The target is the FAS1-like dehydratase domain-containing protein from Amycolatopsis coloradensis, whose sequence is: MEPNEHPPAQKVVTTVEIEVSRQQIRDFTIALGFPADDWDGELTAPATFPLALSMRALESALAQYGAELSEVVHRDQHFAYTRPIHSGDVLTATVSLSDSESIAKAGVITAITEIDDMSGNHVCTSTSTIVALATPGRRAG
The binder is an 82-residue minibinder, and its starting sequence is: MKIKELKKKLKKLGYKVKEMKFKSKKDKYILYIFTLKNPSDEEILESAKIVIESGEKALLFKVRNGDDITLTIIVLRDEDEN

Predicted complex (target, then binder):
């Protein structure tokens, strides 16, 4: 089966609002193994920061589809930025999932997280490809 | 699995760990961020096994920066869990 021929139909599942702090950016940056700058101005989040922002929303969205975050494997990730995320941003993260028919047929969930600022300006689209493990009679290795 | 046990298993492989507290209007939670720099294929497979067997709410992915690859595990926990 050829995956990802085009974006499957998506349903908006959840939205979270987050105020991005300097400390969150520093913590995530250090966690990824990058140096934390003593820069006095605004900080710029690492490119993968949306994954942290959307993690709870993703969990909630998967649960609505009867899937548990503990029972999936993250396969692919793509980010499309209009601008970087900075300290002091107040953002919304809106998660949508591929429809349940696509999930049942392919075992693959496409999660699209749209990150916007409070003025409605697009900041980043985060696209995660997630493989669901077999739900009935799930086998651990 | 207790987060302490997961930390022990991953640290034995060489992972570093950092906690981040997250707050939204409706929720408070902790992310545990585990990173392993430039893992071997064997380390990648063992990491995936540990994460799956842990039963934790987790994402496992690679972060590429130039020639460096960091294998990253983010574990989601409610703030009041141990």
């Amino acid at each position: 089966m050829e995956p990802n021929e085009h974006p499957p139909a998506q349903k908006v599942v959840t939205t979270v609002e987050i105020e991005v702090s300097r400390q969150q950016i520093r913590d995530f940056t250090i966690a990824l193994g990058f140096p934390a700058d003593d820069w006095d101005g605004e900080l710029t989040a690492p490119a993968t920061f949306p994954l942290a922002l959307s993690m709870r929303a993703l969990e909630s969205a998967l649960a609505q589809y009867g899937a548990e975050l503990s029972e999936v494997v993250h396969r692919d990730q793509h980010f499309a930025y209009t601008r970087p995320i900075h300290s002091g941003d107040v953002l919304t993260a809106t998660v949508s999932l591929s429809d349940s028919e696509s999930i049942a047929k392919a075992g693959v969930i496409t999660a699209i997280t749209e990150i916007d600022d409070m003025s409605g300006n697009h900041v980043c689209t985060s696209t995660s490809t997630i493989v669901a493990l077999a739900t009935p009679g799930r086998r651990a290795g | 699995m207790k987060i302490k046990e997961l930390k022990k298993k991953l640290k034995k492989l060489g992972y570093k760990v950092k906690e981040m507290k997250f707050k939204s209007k409706k929720d408070k939670y902790i992310l545990y961020i585990f990173t392993l720099k430039n893992p071997s294929d064997e380390e990648i497979l063992e990491s995936a096994k540990i994460v799956i067997e842990s039963g934790e709410k987790a994402l496992l992915f690679k972060v590429r920066n130039g020639d460096d690859i960091t294998l990253t595990i983010i574990v989601l926990r409610d703030e009041d869990e141990n």

The site on the target is built mainly from two helical stretches, residues 24 to 32 and 48 to 59. A strand at residues 15 to 19, His74 on another strand, and loop residues around Gly33, Leu69 and Leu133 complete it. Much of the surface is nonpolar (Phe28, Ala31, Leu51, Ala52, Met55), with charged residues around it: Glu17, Asp27, Arg56 and Glu59. The binder covers it largely with its strands. At the start, binder Phe22, Leu31, Ile33, Leu59, Phe61, Ile74 and Leu76 supply nonpolar contact, while Lys18 pairs with target Asp27, Lys57 with Glu59, and Asp78 with Arg56.

Every structure and every change in binding described here is a computed prediction; none has been measured. Each variant is compared with the parent, the best design so far.

The first variant carries one mutation, Thr70 to Tyr, on the binder's fourth strand. Thr70 only grazes target Leu32. The variant is superior to the parent by the score and becomes the new parent. Tyr70 now rests against Gly33, and the neighboring binder Val63 picks up contact with Leu32. The likely reason is size: an aromatic ring covers surface that the small threonine leaves open.

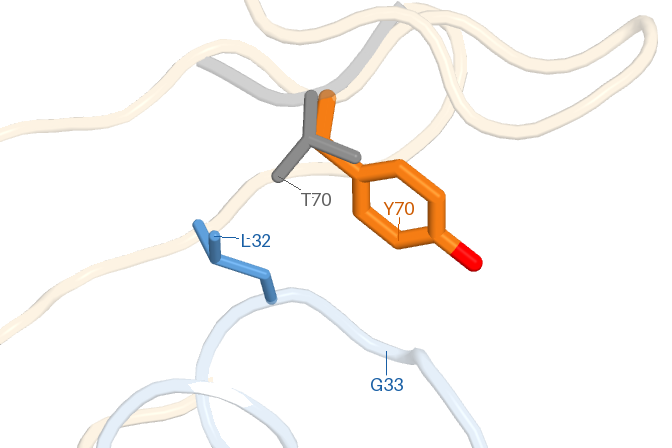
Binder mutation Thr70 to Tyr beside target Leu32 and Gly33, with the old side chain in gray, the new one in orange and the target's residues in blue. These views use one predicted model apiece and draw its polar contacts as dashes; the discussion ignores those that don't recur across predictions.

The next mutation is Glu56 to Lys, in the loop before the third strand, where Glu56 lightly meets target Ser70. This variant is a poorer predicted binder, so the parent stays. Lys56 makes only slight contact with Leu69 and Ser70, and the salt bridge between binder Asp78 and target Arg56 disappears from the model. A plausible cause is charge, since the mutation adds a positive group to a region that already holds binder Lys57 and target Arg56.

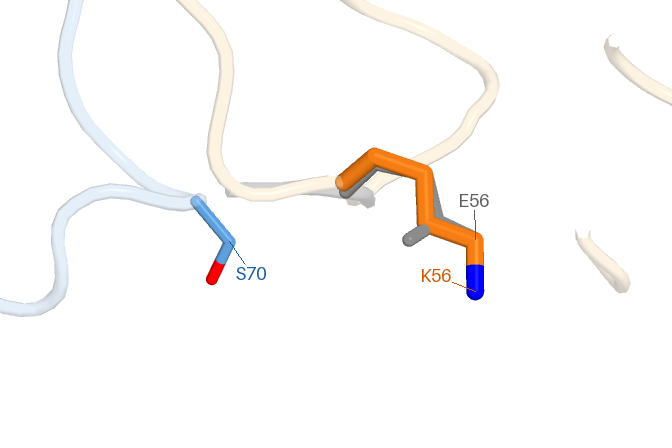
Binder mutation Glu56 to Lys, shown with target Ser70.

Two mutations come together in the following variant: Leu31 to Asn on the second strand and Ile74 to Leu on the fourth. Leu31 lies against target Ala52 and Met55, and Ile74 against Met55. The pair is computed to be favorable, and both mutations are carried forward. Asn31 keeps its contact with Ala52 and adds a side-chain hydrogen bond to that residue's backbone, while Leu74 reaches Leu51 and Ala52 as well as Met55. Both changes look helpful, perhaps because each side chain suits its surroundings, but their shares can't be separated.

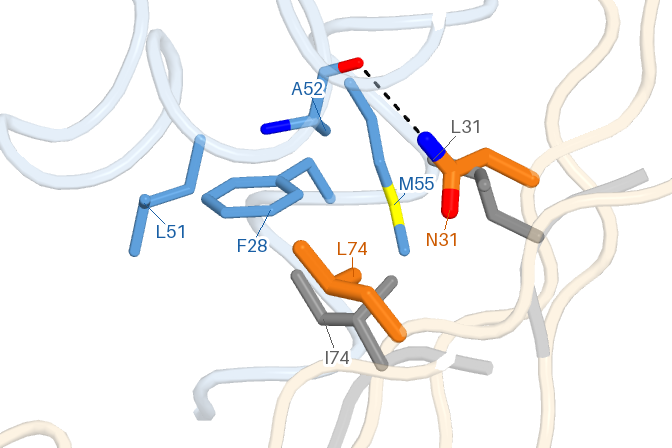
Binder mutations Leu31 to Asn and Ile74 to Leu, near target Phe28, Leu51, Ala52 and Met55.

Ile52 to Lys alters the end of the interface, on the binder's second helix, where Ile52 touches target Leu133. The calculation sees essentially no difference, and the parent is kept. Lys52 has no lasting contact with the target, so the contact with Leu133 probably contributes little.

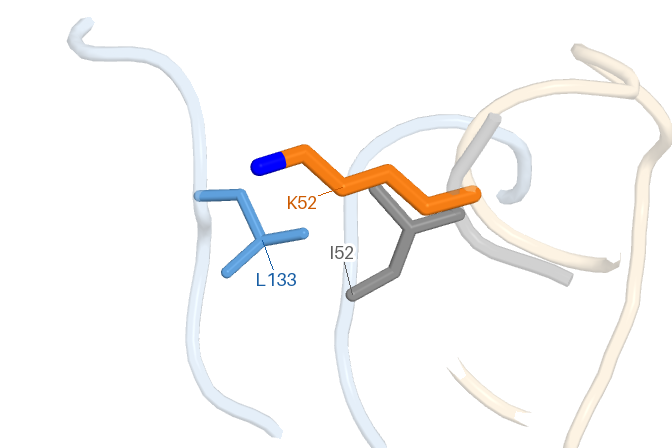
Binder mutation Ile52 to Lys, shown with target Leu133.

Three mutations are then combined: Lys25 to Leu in the loop after the first strand, and Asn31 to Leu and Ile33 to Val on the second strand. Lys25 brushes target Glu17, Asn31 holds the backbone of Ala52, and Ile33 sits against Phe28 and Ala31. The variant is disfavored by the calculation, and the parent remains. Leu31 regains Met55 but gives up the hydrogen bond to Ala52; Leu25 still only brushes Glu17, and Val33 keeps both of its neighbors. The lost hydrogen bond is a reasonable suspect, though no single mutation can be blamed.

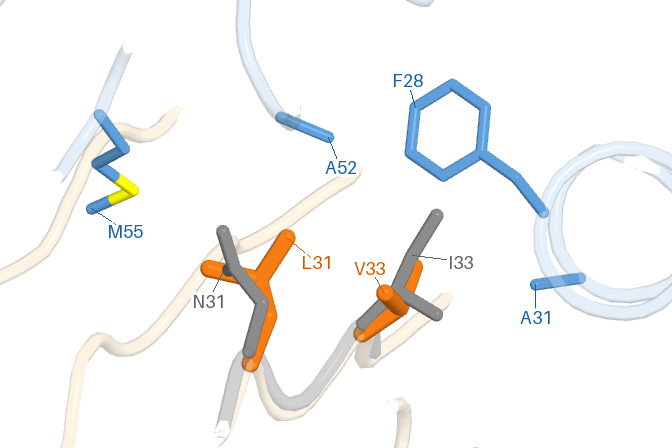
Binder mutations Asn31 to Leu and Ile33 to Val, near target Phe28, Ala31, Ala52 and Met55.

Another variant joins Leu60 to Ile on the third strand with Leu74 to Lys on the fourth. Leu60 makes marginal contact with target His74, whereas Leu74 is set among Leu51, Ala52 and Met55. Together they are expected to hurt binding badly, and the parent stands. The model no longer places this binder with confidence, so there are no new contacts to interpret. Putting a charged lysine against a nonpolar patch is the likelier problem, but the two mutations were not tested apart.

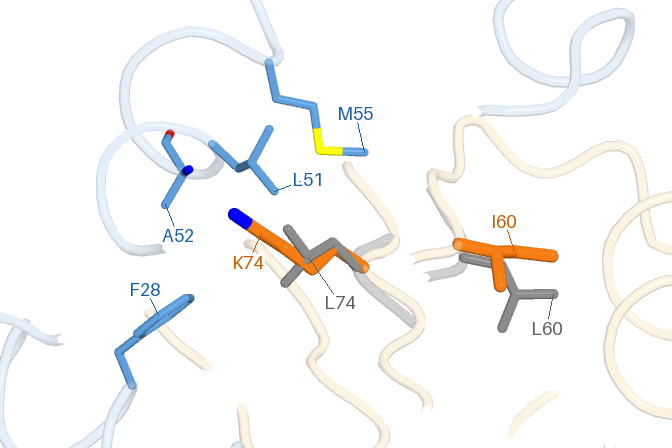
Binder mutations Leu60 to Ile and Leu74 to Lys, near target Phe28, Leu51, Ala52 and Met55.

Lys9 to Ile on the first helix, Lys25 to Asn in the loop and Arg64 to Glu on the third strand form the next set. Lys25 skims target Glu17; Lys9 and Arg64 have no lasting contact with the target. This variant is a better predicted binder, and all three mutations enter the parent. Asn25 now lies against Glu17 and hydrogen-bonds to its backbone through both its side chain and its own backbone. Nearby, binder Ser24 and Lys26 gain contact with Ile18 and Val16. Ile9 and Glu64 still touch nothing on the target, so Asn25 is the most visible candidate for the gain, though the trio hides each share.

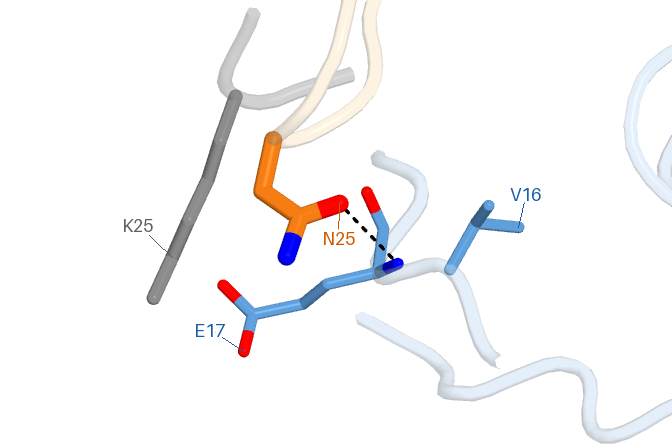
Binder mutation Lys25 to Asn, beside target Val16 and Glu17.

Ile52 to Glu and Glu56 to Ile are made together. Ile52 meets target Leu133, and Glu56 has a light contact with Ser70. The result is level with the parent, which is retained. Glu52 still reaches Leu133 and Ile56 still just meets Ser70. With contacts this similar, little change is unsurprising.

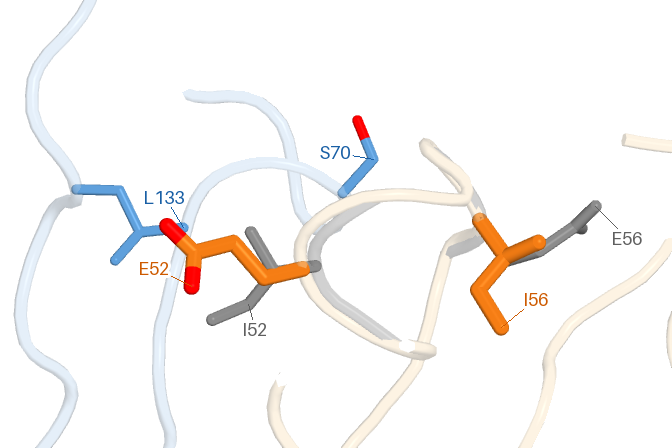
Binder mutations Ile52 to Glu and Glu56 to Ile, with target Ser70 and Leu133.

The next variant has Phe22 to Leu on the first strand, Lys26 to Asp in the loop beyond it, and Leu74 to Ile on the fourth strand. Phe22 fills a space among target Gln24, Phe49, Ala52 and Leu53; Lys26 lies along Val16; Leu74 covers Leu51, Ala52 and Met55. By the score the variant is inferior, and the parent is unchanged. Leu22 keeps Gln24 and Leu53 but not Phe49 or Ala52, Asp26 has no lasting contact, and Ile74 loses Leu51. Reduced nonpolar coverage would explain the direction, without showing which mutation matters most.

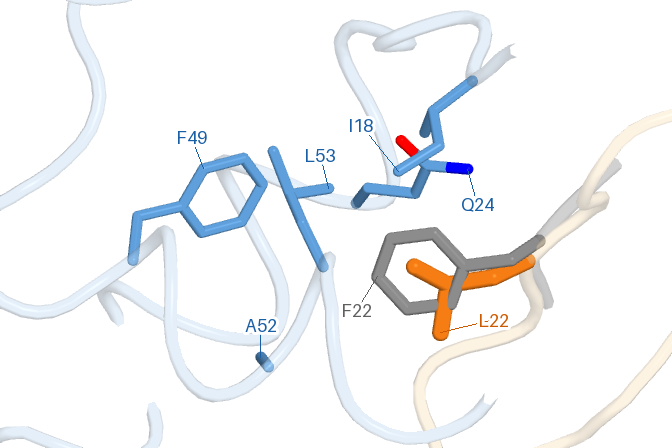
Binder mutation Phe22 to Leu, surrounded by target Ile18, Gln24, Phe49, Ala52 and Leu53.

Phe61 to Met on the third strand is paired with Leu74 to Phe on the fourth. Phe61 sits on target Leu51, and Leu74 on Leu51, Ala52 and Met55. The calculation rates the pair as unfavorable, and the parent holds. Yet Met61 adds His74 and Gln77 to its contacts, and Phe74 adds Phe28. The contact list doesn't explain the result; it does show that more contacts need not mean better predicted binding.

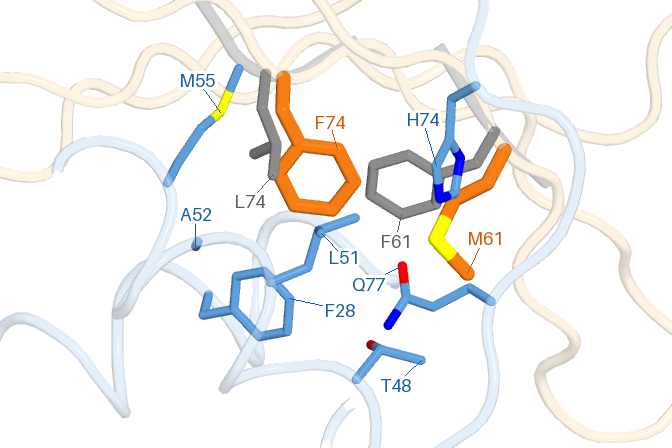
Binder mutations Phe61 to Met and Leu74 to Phe, near target Phe28, Thr48, Leu51, Ala52, Met55, His74 and Gln77.

Ala58 to Ile on the third strand is combined with Tyr70 to Trp and Arg77 to Phe on the fourth. Ala58 lightly meets target Met55 and Leu69, Tyr70 covers Leu32 and Gly33, and Arg77 just reaches Arg56. This variant is a far poorer predicted binder, and the parent is kept. Trp70 retains both neighbors and even gains a side-chain hydrogen bond to the backbone of Leu32; Ile58 is little changed, and Phe77 has no lasting contact. Nothing here accounts for so large a drop.

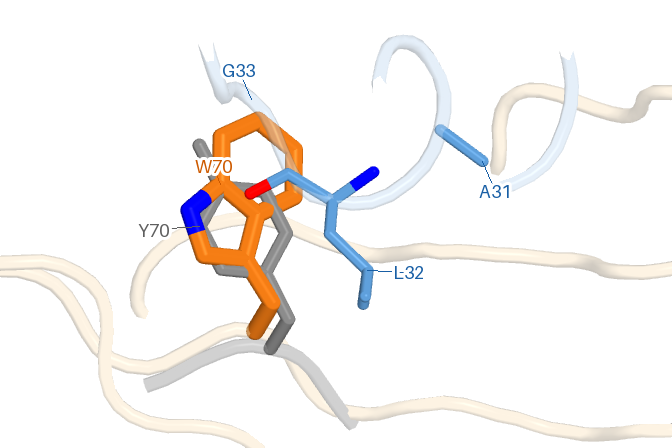
Binder mutation Tyr70 to Trp, near target Ala31, Leu32 and Gly33.

Lys28 to Met is a single mutation at the start of the second strand, where Lys28 has only passing contact with target Arg56. Its score is about equal to the parent's, and the parent stays. Met28 has the same passing contact, which suggests a position at the margin of the interface.

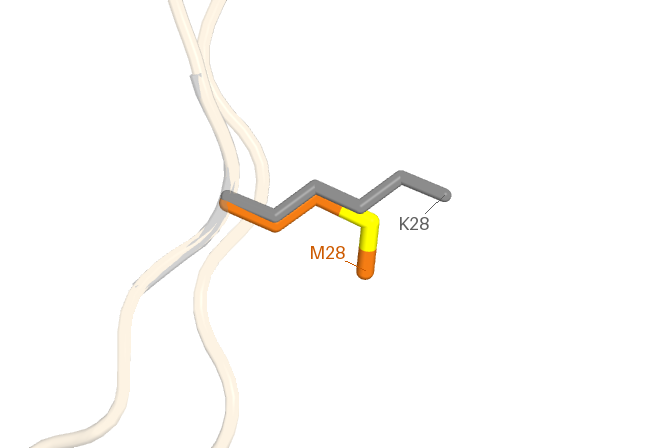
Binder mutation Lys28 to Met, with no target residue close enough to be drawn.

Phe22 to Ile and Tyr29 to Ile are tested together, on the first and second strands. Phe22 occupies the space among target Gln24, Phe49, Ala52 and Leu53, while Tyr29 lies on Arg56 and hydrogen-bonds to the backbone of Leu53. The variant is expected to hurt binding, so the parent remains. Ile22 has only light contacts and no longer meets Phe49; Ile29 still covers Arg56 but cannot make the side-chain hydrogen bond. Either loss could contribute.

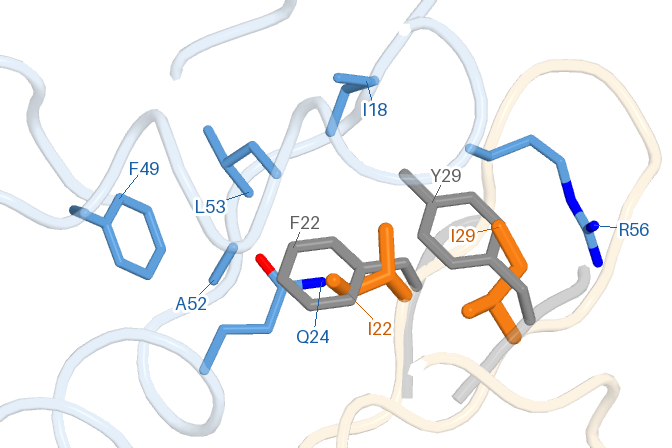
Binder mutations Phe22 to Ile and Tyr29 to Ile, near target Ile18, Gln24, Phe49, Ala52, Leu53 and Arg56.

Lys18 to Glu on the first strand, Glu64 to Arg on the third and Tyr70 to Asp on the fourth make up another variant. Lys18 rests on target Asp27 and Ile30, Glu64 has no lasting contact, and Tyr70 covers Leu32 and Gly33. The set is strongly disfavored by the calculation, and the parent is unaltered. Glu18 contacts Ile30 and Ala31 instead of Asp27, Asp70 only skims Leu32, and Arg64 remains free of the target. Acidic residues seem poorly suited to these two places, one near an aspartate and the other beside a leucine, but the mutations are not separated.

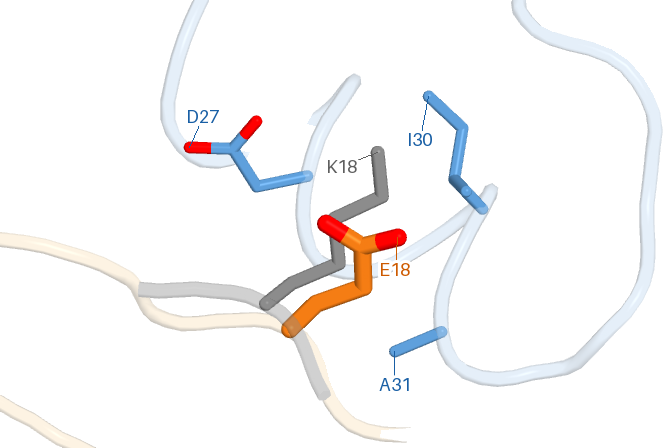
Binder mutation Lys18 to Glu, near target Asp27, Ile30 and Ala31.

Met20 to His on the first strand, Asn25 to Lys in the loop and Phe61 to Ala on the third strand come as a group. Met20 covers target Phe28, Asn25 hydrogen-bonds to the backbone of Glu17, and Phe61 sits on Leu51. Predicted binding falls sharply, and the parent is retained. The model gives no trustworthy placement, so the new contacts are unknown. Loss of nonpolar bulk at positions 20 and 61 may play a part, as may loss of Asn25.

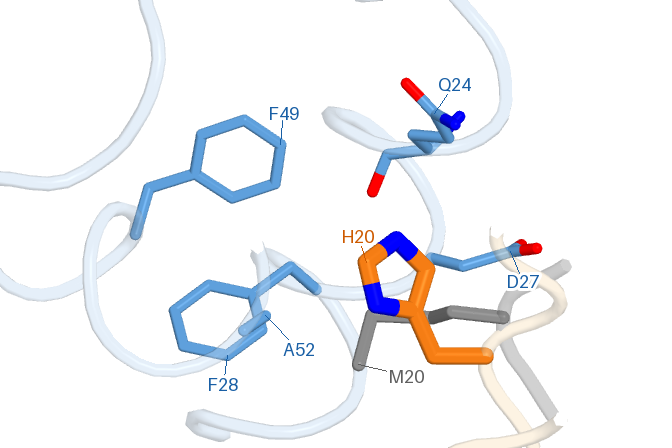
Binder mutation Met20 to His, near target Gln24, Asp27, Phe28, Phe49 and Ala52.

Leu60 to Thr and Val75 to Phe are combined on the third and fourth strands. Leu60 has slight contact with target His74, and Val75 with Met55. The outcome is a near tie, and the parent stays in place. The backbone of residue 60 now hydrogen-bonds to His74, while Phe75 still has only slight contact with Met55. Both side chains appear to sit at the margin, where substitution changes little.

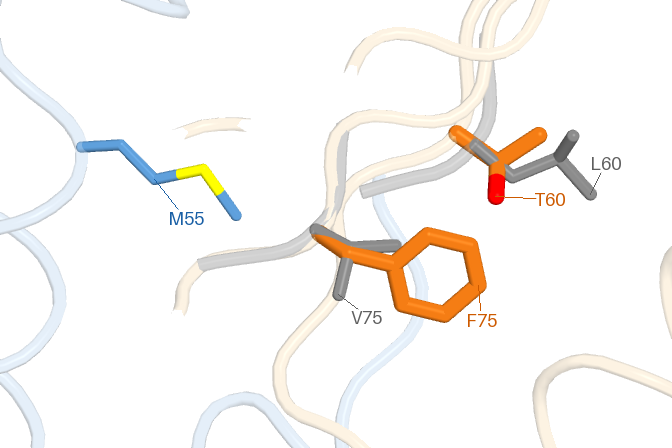
Binder mutations Leu60 to Thr and Val75 to Phe, with target Met55.

The last variant returns to position 28 with Lys28 to Val, removing a side chain that scarcely meets target Arg56. Predicted binding is practically unchanged, and the parent is kept. Val28 has no lasting contact, in keeping with a minor role for this position.

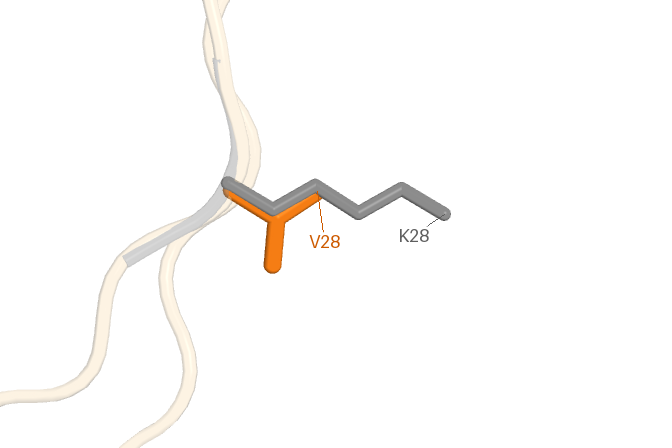
Binder mutation Lys28 to Val, with no target residue close enough to be drawn.

The best design is therefore the parent that carries Lys9 to Ile, Lys25 to Asn, Leu31 to Asn, Arg64 to Glu, Thr70 to Tyr and Ile74 to Leu. It is computed to be far superior to the starting design, and its interface is modelled with confidence. Its sequence is: MKIKELKKILKKLGYKVKEMKFKSNKDKYINYIFTLKNPSDEEILESAKIVIESGEKALLFKVENGDDIYLTILVLRDEDEN

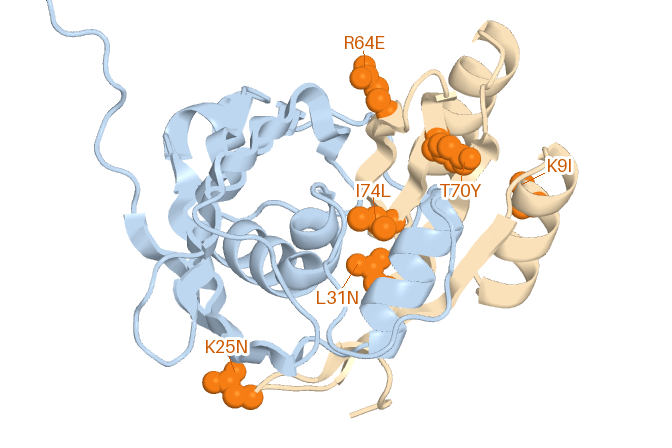
The whole final complex, with the target in pale blue, the binder in pale orange and the side chains that differ from the start as orange spheres.

What the predictions favor for this target is a nonpolar center with well-placed polar contacts around it. At the center, position 74 favors leucine: isoleucine, phenylalanine and lysine all appear in poorer variants, though always alongside other mutations. Phenylalanine at 22 fits the space near Phe49 and Ala52, and both smaller replacements occur in variants that score worse. Keeping Met20 and Phe61 also looks prudent, on less certain evidence.

Around that center, side chains that can hydrogen-bond to the target's backbone seem valuable: asparagine at 25 for Glu17, asparagine at 31 for Ala52, and probably tyrosine at 29 for Leu53. Tyrosine at 70 is the clearest single gain, covering Leu32 and Gly33; tryptophan and aspartate there appear only in much poorer combinations. Charge should complement the target, with a basic residue at 18 near Asp27 and an acidic one at 78 for Arg56. Lysine at 56 is best avoided, while isoleucine there seems tolerated.

Positions 28 and 52 accept quite different side chains with little predicted effect, so they offer freedom but little leverage. The larger predicted gains and losses come with changes to residues that meet the target closely, although a longer contact list alone is no guarantee of a better design.